Designing a nanobody against a family 25 glycosyl transferase

The target is a family 25 glycosyl transferase from Hyphomicrobiales, possibly a single domain of the full protein.

Target sequence: MLDAVTTANADQNARANFALAVSILTIQPEGGPRRLHAEKQLQTIGLSGTFIQGFSKNDPQIMSEYTSVKNLLFSKRDLTLGEIAVYCGHRAIWRNFLESDAKHLLVMEDDFVVLDPRKFIEALADCLDKQSDWGMVKFFDYRPKRVRRRKQLNATEIVQYKYAASGAVCYLINRQTAENFLKRKRFFRAVDEDFSWGWELGLDVWSVTPNLMADGSETLGGSLLQDDRLAKKKQRNLPRSFWANLIQAYKLTRSLTS

The binder is a nanobody, numbered sequentially along its chain rather than by an antibody scheme.

Starting sequence: QVQLQESGGGLVQAGGSLRLSCAASERNVPPAGMGWFRQAPGREREFLAQILWAIGYPYYAESVKDRTTISRDNAKNTVYLEMNNLNADDTGIYFCAAQLVGSSDDPNGKIYWGQGTQVTVSS

The predicted pose of the binder on its target:
């Protein structure tokens, strides 16, 4: 018969993990082109990661984490089902991370492209060496913003913008940041937009600039979200847009005083 | 499939040191990372140290950080653990662990475990 130590080890080994967790968000099955792409990219940086199955935009469960009431109050347009599904995917990754013993989490979307493998590896090591100096580090921004602060982490410079730039393709977080993300029970903004509302979520967001990662969605079949976003823009109305512009002015003011 | 072979366990005096090694069997593809865990009877398996293989970056658990060193020999795919100032709480089975660099054999970043080596600290 198995002794109690052997049985306890088997049950508890499911939670044991390395200190750095690496998770790749995908909706494709094993062998799909985005999975194969991500595997190839990981090889260039000598990492291995766990593919986390995201949500179909048609999965009715994605609505349980979204609040259209707050979206109507605080945004110019509804989120698309794809945007809701992507956020749910990131939340699943954050929950899985917090259920493990890992200290840090590197998140990638399955269309990421490594621009400079050696520089990315150096930047990752520098961030981990200086882990108390940040809560979140982004390795891809769609567009840089005006810099508020700069910080040197050994050979790597990180910058903090007045508010975080959009893009959720590749980012590194600690456990406190993941906990802070999940304090919001229901989201109402796109995931990368929420990064720019750091005071609401207690986020300490930095970026490595220039980008060390890129968004490879065009080479992998294009953006699945673009057509839905264009349709949602047509839903605007003057009172909602006016209110959203007032909220944007408030965000800018709060970002400067935070 | 990778096989991991730990060595260097045994009986150690309190206040002494241990040096463990773990070799990954014949792989042309380097590991993505290797590390060490330990487990006392009736307890959860505990992370001790990890090294990111490509650049040799070490991680340590806070509880052992001040007395532990992880290192690697890149050519041999071998990881080493040195731990000083041992006490009775350090008694347990020490496991080597590895993740391989992305391959179709390990698409989800599965951790591969060694058989473990017993370390016993006596006073």
């Amino acid at each position: 018969m198995l002794d109690a130590v052997t049985t306890a080890n088997a049950d508890q080994n499911a939670r044991a993990n390395f200190a750095l967790a690496v998770s790749i968000l995908t909706i494709q099955p094993e062998g799909g082109p985005r999975r194969l792409h991500a595997e190839k990219q990981l090889q260039t940086i000598g990492l291995s990661g766990t593919f986390i199955q995201g949500f179909s935009k048609n999965d009715p469960q994605i609505m349980s984490e979204y609040t259209s009431v707050k979206n109507l109050l605080f945004s110019k347009r509804d989120l698309t089902l794809g945007e809701i599904a992507v956020y749910c995917g990131h939340r699943a990754i954050w929950r899985n991370f917090l259920e493990s013993d890992a200290k840090h989490l590197l998140v990638m979307e399955d269309d990421f492209v490594v621009l400079d493998p050696r520089k990315f590896i150096e930047a990752l090591a520098d961030c981990l060496d200086k882990q108390s100096d940040w809560g979140m580090v982004k390795f891809f921004d769609y567009r840089p913003k005006r810099v508020r602060r700069r910080k040197q982490l050994n050979a790597t410079e990180i910058v903090q913008y007045k508010y975080a730039a959009s893009g959720a393709v590749c980012y590194l977080i600690n456990r406190q940041t993941a906990e802070n993300f999940l304090k919001r029970k229901r989201f109402f903004r796109a995931v990368d937009e929420d990064f720019s509302w750091g005071w609401e979520l207690g986020l300490d967001v930095w970026s490595v600039t220039p980008n060390l990662m890129a968004d490879g969605s065009e080479t992998l079949g294009g953006s699945l979200l673009q057509d839905d976003r264009l349709a949602k823009k047509k839903q605007r109305n003057l009172p909602r847009s006016f209110w959203a512009n007032l909220i944007q002015a408030y965000k800018l003011t709060r970002s400067l005083t935070s | 499939q990778v096989q991991l072979q730990e060595s260097g366990g045994g009986l150690v005096q309190a206040g002494g040191s241990l040096r463990l090694s773990c070799a990954a069997s014949e792989r042309n593809v380097p590991p993505a990372g290797m590390g060490w865990f330990r487990q006392a009877p009736g307890r959860e398996r505990e992370f001790l140290a990890q090294i990111l293989w490509a650049i040799g970056y070490p991680y340590y658990a806070e509880s052992v950080k001040d007395r532990t060193t992880i290192s690697r020999d890149n050519a041999k795919n071998t990881v080493y653990l040195e731990m000083n100032n041992l006490n009775a709480d350090d008694t347990g089975i020490y496991f080597c662990a590895a993740q391989l660099v992305g391959s179709s054999d390990d698409p989800n970043g599965k951790i591969y475990w060694g058989q473990g080596t017993q370390v016993t600290v006596s006073s």

The site on the target spans the stretch from Q12 to L20, a helix, loop and strand running from R35 to I52, and the helix around I121 and L128. All structures and binding outcomes here are computed predictions, not assay results. Each step makes one replacement in the parent, the best design so far.

1. The binder's K110, in CDR3, has no steady contact with the target. Would K110->R be a step backward? No, it is a predicted step forward, and R110 is carried on. Arginine keeps the positive charge and makes no steady contact either. Elsewhere, binder F37 and F47 gain contact with target A16 and F18, respectively, while binder N108 loses its backbone hydrogen bond to target T50. Any benefit is probably indirect.

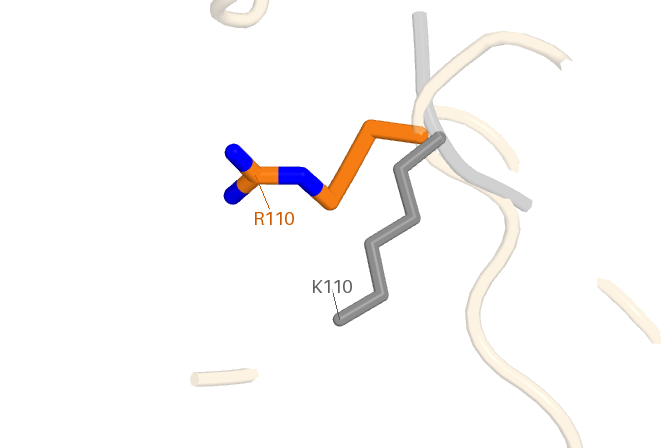
K110->R, with no target residue near enough to draw; close-ups show the old side chain in gray, the new one in orange and target residues in blue. These views use one predicted model apiece and draw its polar contacts as dashes; some don't hold up in repeat predictions, and the text doesn't count them.

2. Binder A97, at the base of CDR3, rests against target F18. What is the verdict on A97->W? Very unfavorable: predicted binding is far weaker, and the parent stays. The variant cannot be placed on the target with confidence. Several binder side chains already surround F18, so there is probably no room for tryptophan.

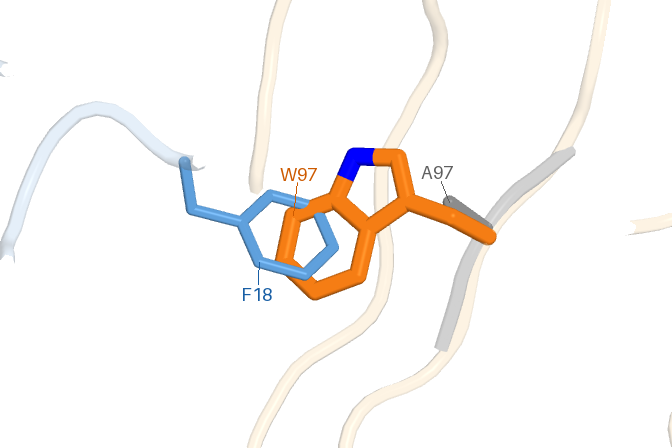
A97->W beside target F18, with the variant laid onto the parent's pose.

3. Binder L52, in CDR2, lies against target L20. Is L52->M a gain, a loss or neutral? It is a large predicted loss, and leucine stays. Again no reliable pose emerges, so there are no new contacts to inspect. Both side chains are hydrophobic, which suggests that leucine's branched shape matters here.

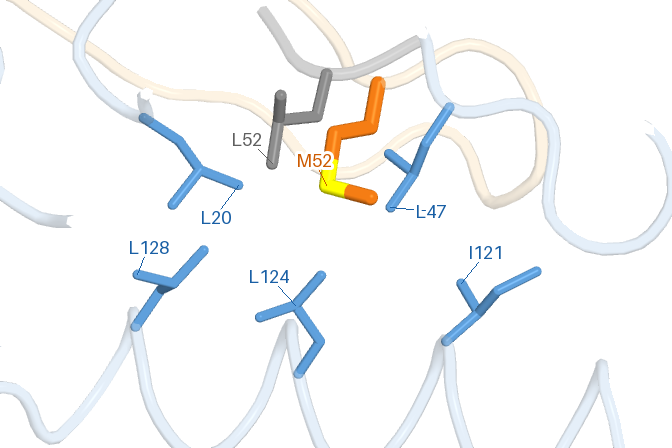
L52->M with target L20, L47, I121, L124 and L128.

4. Binder A54, in CDR2, only grazes target I45 and G46. With A54->L, does the binder hold on any differently? Yes, it is predicted to hold on better, and L54 joins the parent. Leucine reaches target I45 and I121, likely covering hydrophobic surface that alanine is too short to use. CDR3 also gains backbone hydrogen bonds, from G102 to target G49 and from S103 to target E39.

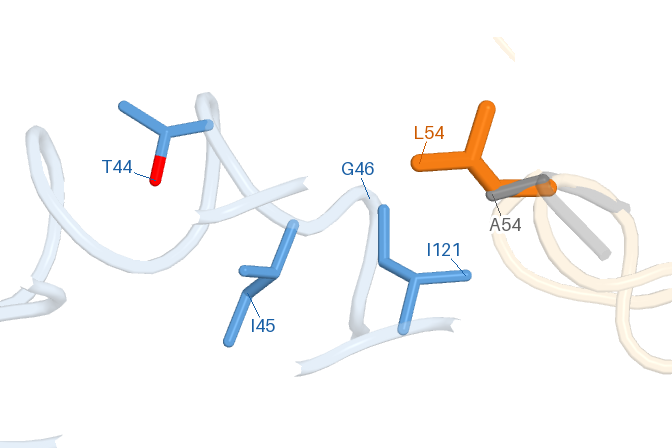
A54->L with target T44, I45, G46 and I121.

5. Binder G33, in CDR1, makes only faint contact with target F18. Does G33->T make this a weaker binder? Yes, far weaker in the prediction, so the parent stays. Threonine does meet F18, but the pose shifts. Binder A97 leaves F18, and binder G102 loses its backbone hydrogen bonds to target L47 and G49. The added contact seems to cost this parent its wider fit.

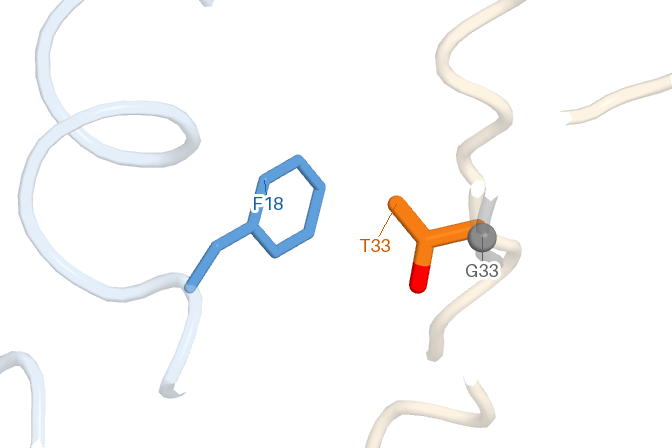
G33->T beside target F18.

6. Binder S103, in CDR3, hydrogen-bonds to target E39 through both backbone and side chain, and touches target F51. Would S103->G set the binder back? No, modelled binding improves, and G103 is kept. Only the backbone bond to E39 remains. The lost contacts do not explain a gain, but glycine's small size and flexibility may let the loop settle more comfortably.

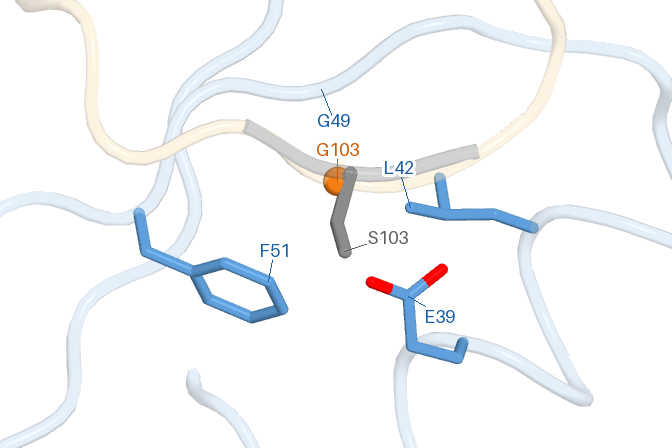
S103->G with target E39, L42, G49 and F51.

7. In this parent, binder L54 sits against target I45. How is L54->W judged? Indifferently: predicted binding shows no real change, so leucine stays. Tryptophan touches target I45 and G46, amid mixed gains and losses elsewhere. The position apparently has room for a large hydrophobic group, with no reward for exceeding leucine's size.

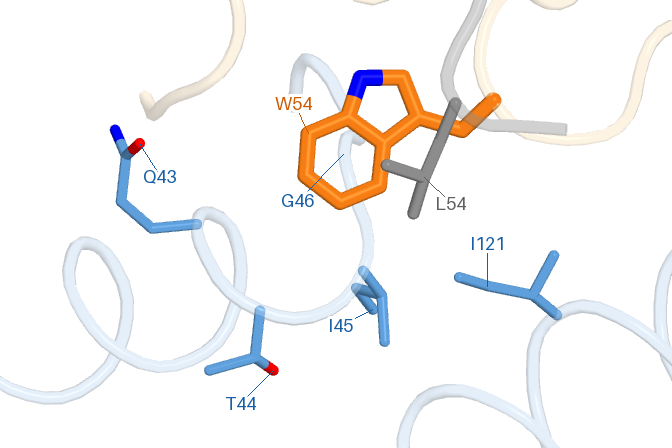
L54->W with target Q43, T44, I45, G46 and I121.

8. Binder G103 bonds to target E39 through its backbone. Does G103->D count as a gain, a loss or neither? The prediction is a large loss, and glycine stays. Aspartate makes no steady contact, and neighboring G102 loses its backbone bond to target G49. A negative charge beside E39 is probably repelled, and a spot that prefers glycine to serine may also resent the bulk.

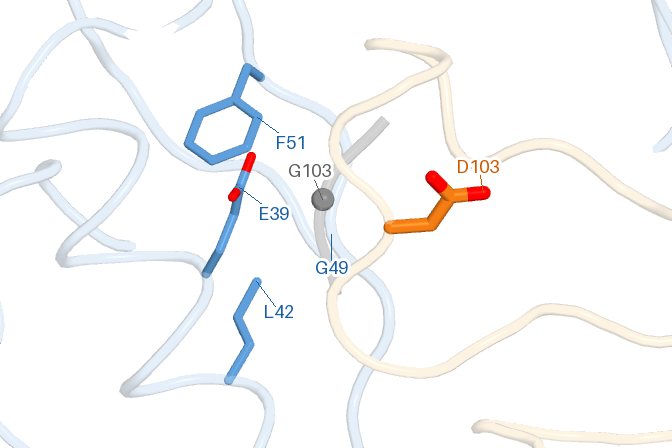
G103->D with target E39, L42, G49 and F51.

9. Binder D106, in CDR3, makes a backbone hydrogen bond to target T50. Does D106->Q alter the binder's grip? Not really; the computed grip is about the same, and the parent stays. Glutamine keeps the bond, as one would expect of a contact that does not use the side chain.

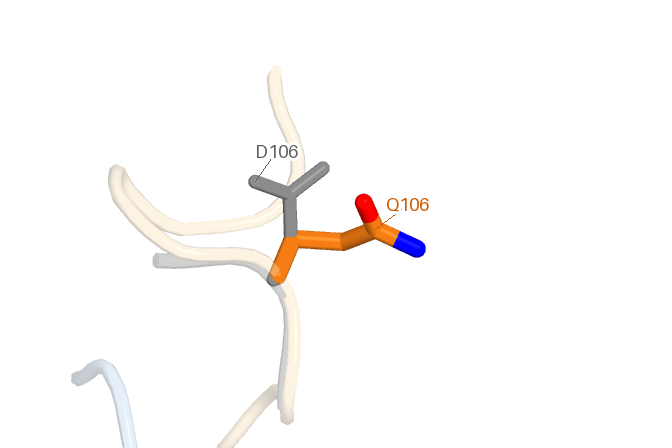
D106->Q, with no target residue near enough to draw.

10. Binder A97 still lies against target F18. Might A97->L weaken binding? Yes, predicted binding is much weaker, and alanine stays. Leucine touches F18, but the pose moves, taking binder F37 off F18 and binder A32 off target S48. Together with the tryptophan result, this suggests a space that fits only a small side chain.

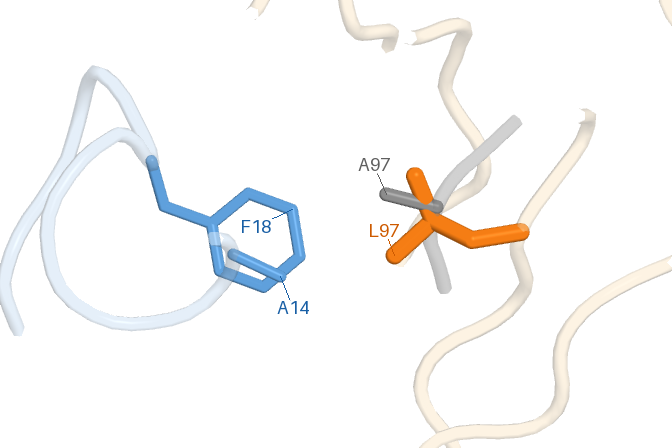
A97->L with target A14 and F18.

11. Binder Y59, in CDR2, contacts target A19 and L128 and hydrogen-bonds to target H104. Would Y59->W be a backward move? Yes, modelled binding worsens sharply, so tyrosine stays. Tryptophan touches target A19, L20, K103 and L128, but the H104 bond is gone and binder F47 loses contact with target F18 and A19. The broader ring likely cannot make up for the missing hydroxyl and the disturbance next door.

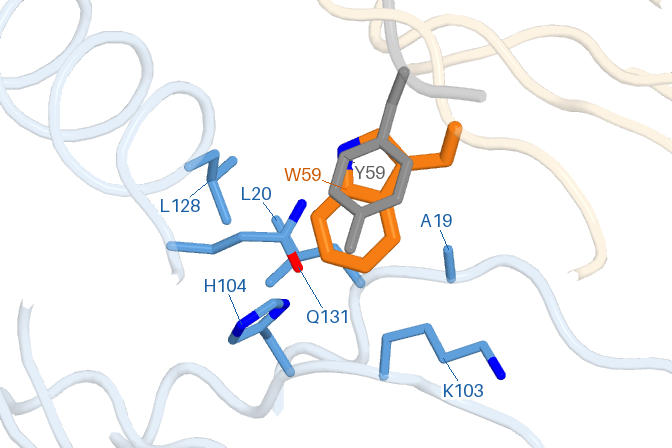
Y59->W with target A19, L20, K103, H104, L128 and Q131.

12. Binder V101, in CDR3, nestles against target Q43 and G46. What is the verdict on V101->N? Unfavorable: predicted binding is weaker, and valine stays. Asparagine keeps the contact with G46 but loses Q43. A branched, nonpolar side chain probably fits this helix end better than a polar amide.

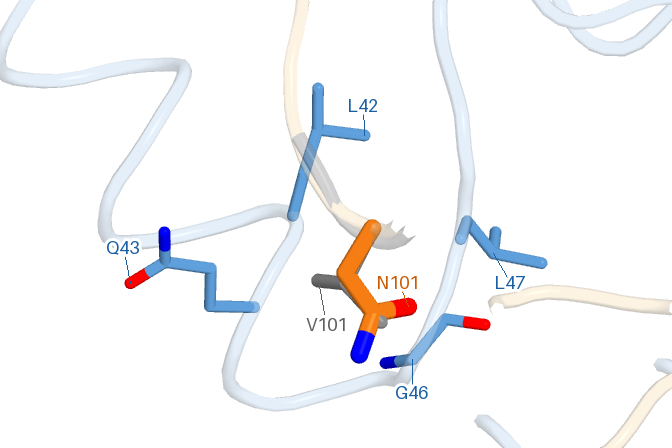
V101->N with target L42, Q43, G46 and L47.

13. In the current parent, binder G33 has no steady target contact. Is G33->T a gain, a loss or neutral here? It is a predicted gain, and T33 is carried forward. Threonine meets target F18, this time leaving the other contacts in place. This parent differs from that of step 5 only by S103->G, so a more flexible CDR3 may accommodate the threonine, though the contacts do not show how.

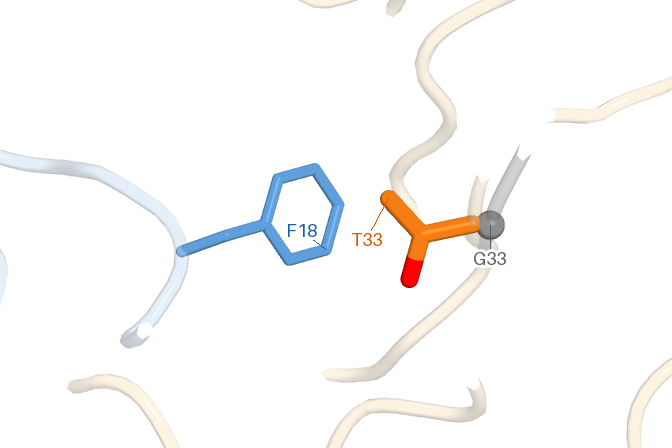
G33->T in the current parent, beside target F18.

14. Binder D106 retains its backbone bond to target T50. With D106->S, does the binder hold the target differently? No, the predicted hold is much as before, and aspartate stays. Serine makes the same bond, supporting the view that the backbone does the work here.

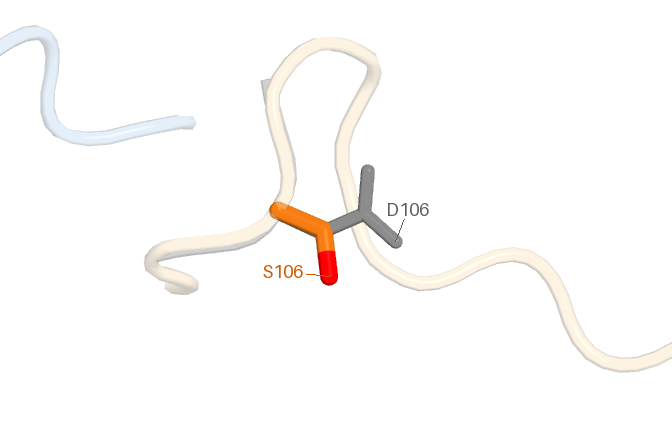
D106->S, with no target residue near enough to draw.

15. Binder T33 rests on target F18. Does T33->F give a weaker binder? Not weaker, just about equivalent in the prediction, so threonine stays. Phenylalanine reaches both F18 and L20 on the target. However, binder Q50 and Y59 lose their hydrogen bonds to the target's L20 backbone and H104, respectively, which may cancel the benefit.

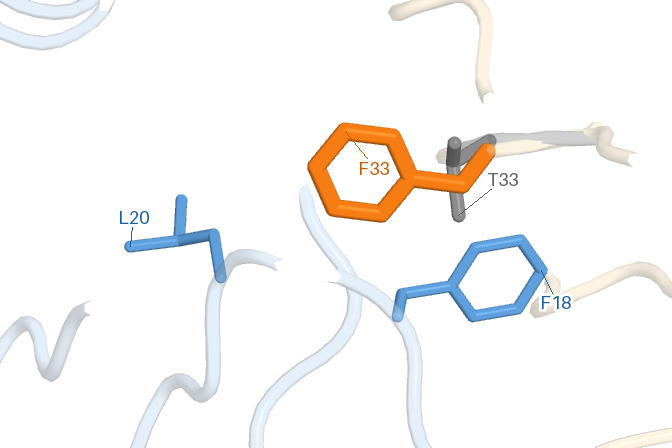
T33->F with target F18 and L20.

The best design is that of step 13, carrying G33->T + A54->L + S103->G + K110->R. Its predicted binding is far better than the starting design's, and its interface is modelled with confidence.

Final sequence: QVQLQESGGGLVQAGGSLRLSCAASERNVPPATMGWFRQAPGREREFLAQILWLIGYPYYAESVKDRTTISRDNAKNTVYLEMNNLNADDTGIYFCAAQLVGGSDDPNGRIYWGQGTQVTVSS

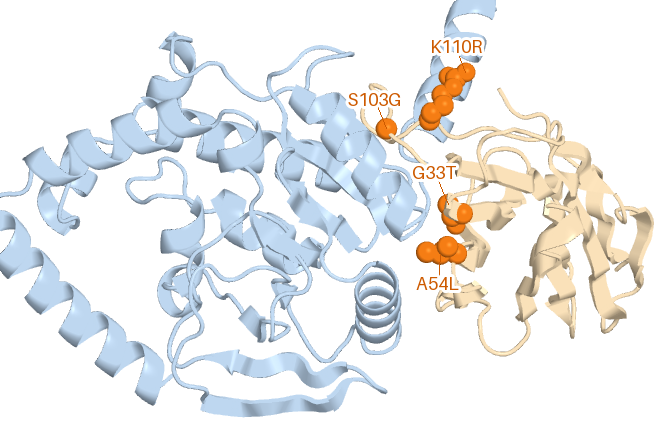
The final complex, with the target in pale blue, the binder in pale orange and side chains that differ from the start as orange spheres.

What does this target want from a binder? The predictions favor enclosing target F18 with binder T33, F37, F47, Q50, A97, Q99 and I111. Position 97 should stay small. Position 33 accepts threonine or phenylalanine, but threonine helps only once G103 is present.

In CDR2, the predictions favor leucine at 52 against target L20, a sizable hydrophobic residue at 54 against target I45, and tyrosine at 59 to bond with target H104. In CDR3, they favor valine at 101 and glycine at 103, within a loop whose backbone bonds to target E39 and the stretch from L47 to F51. Position 106 tolerates each polar side chain tried, and arginine is preferred to lysine at 110 for no clear reason.

The replacements to avoid, by these predictions, are bulky residues at 97, methionine at 52, tryptophan at 59, asparagine at 101 and aspartate at 103.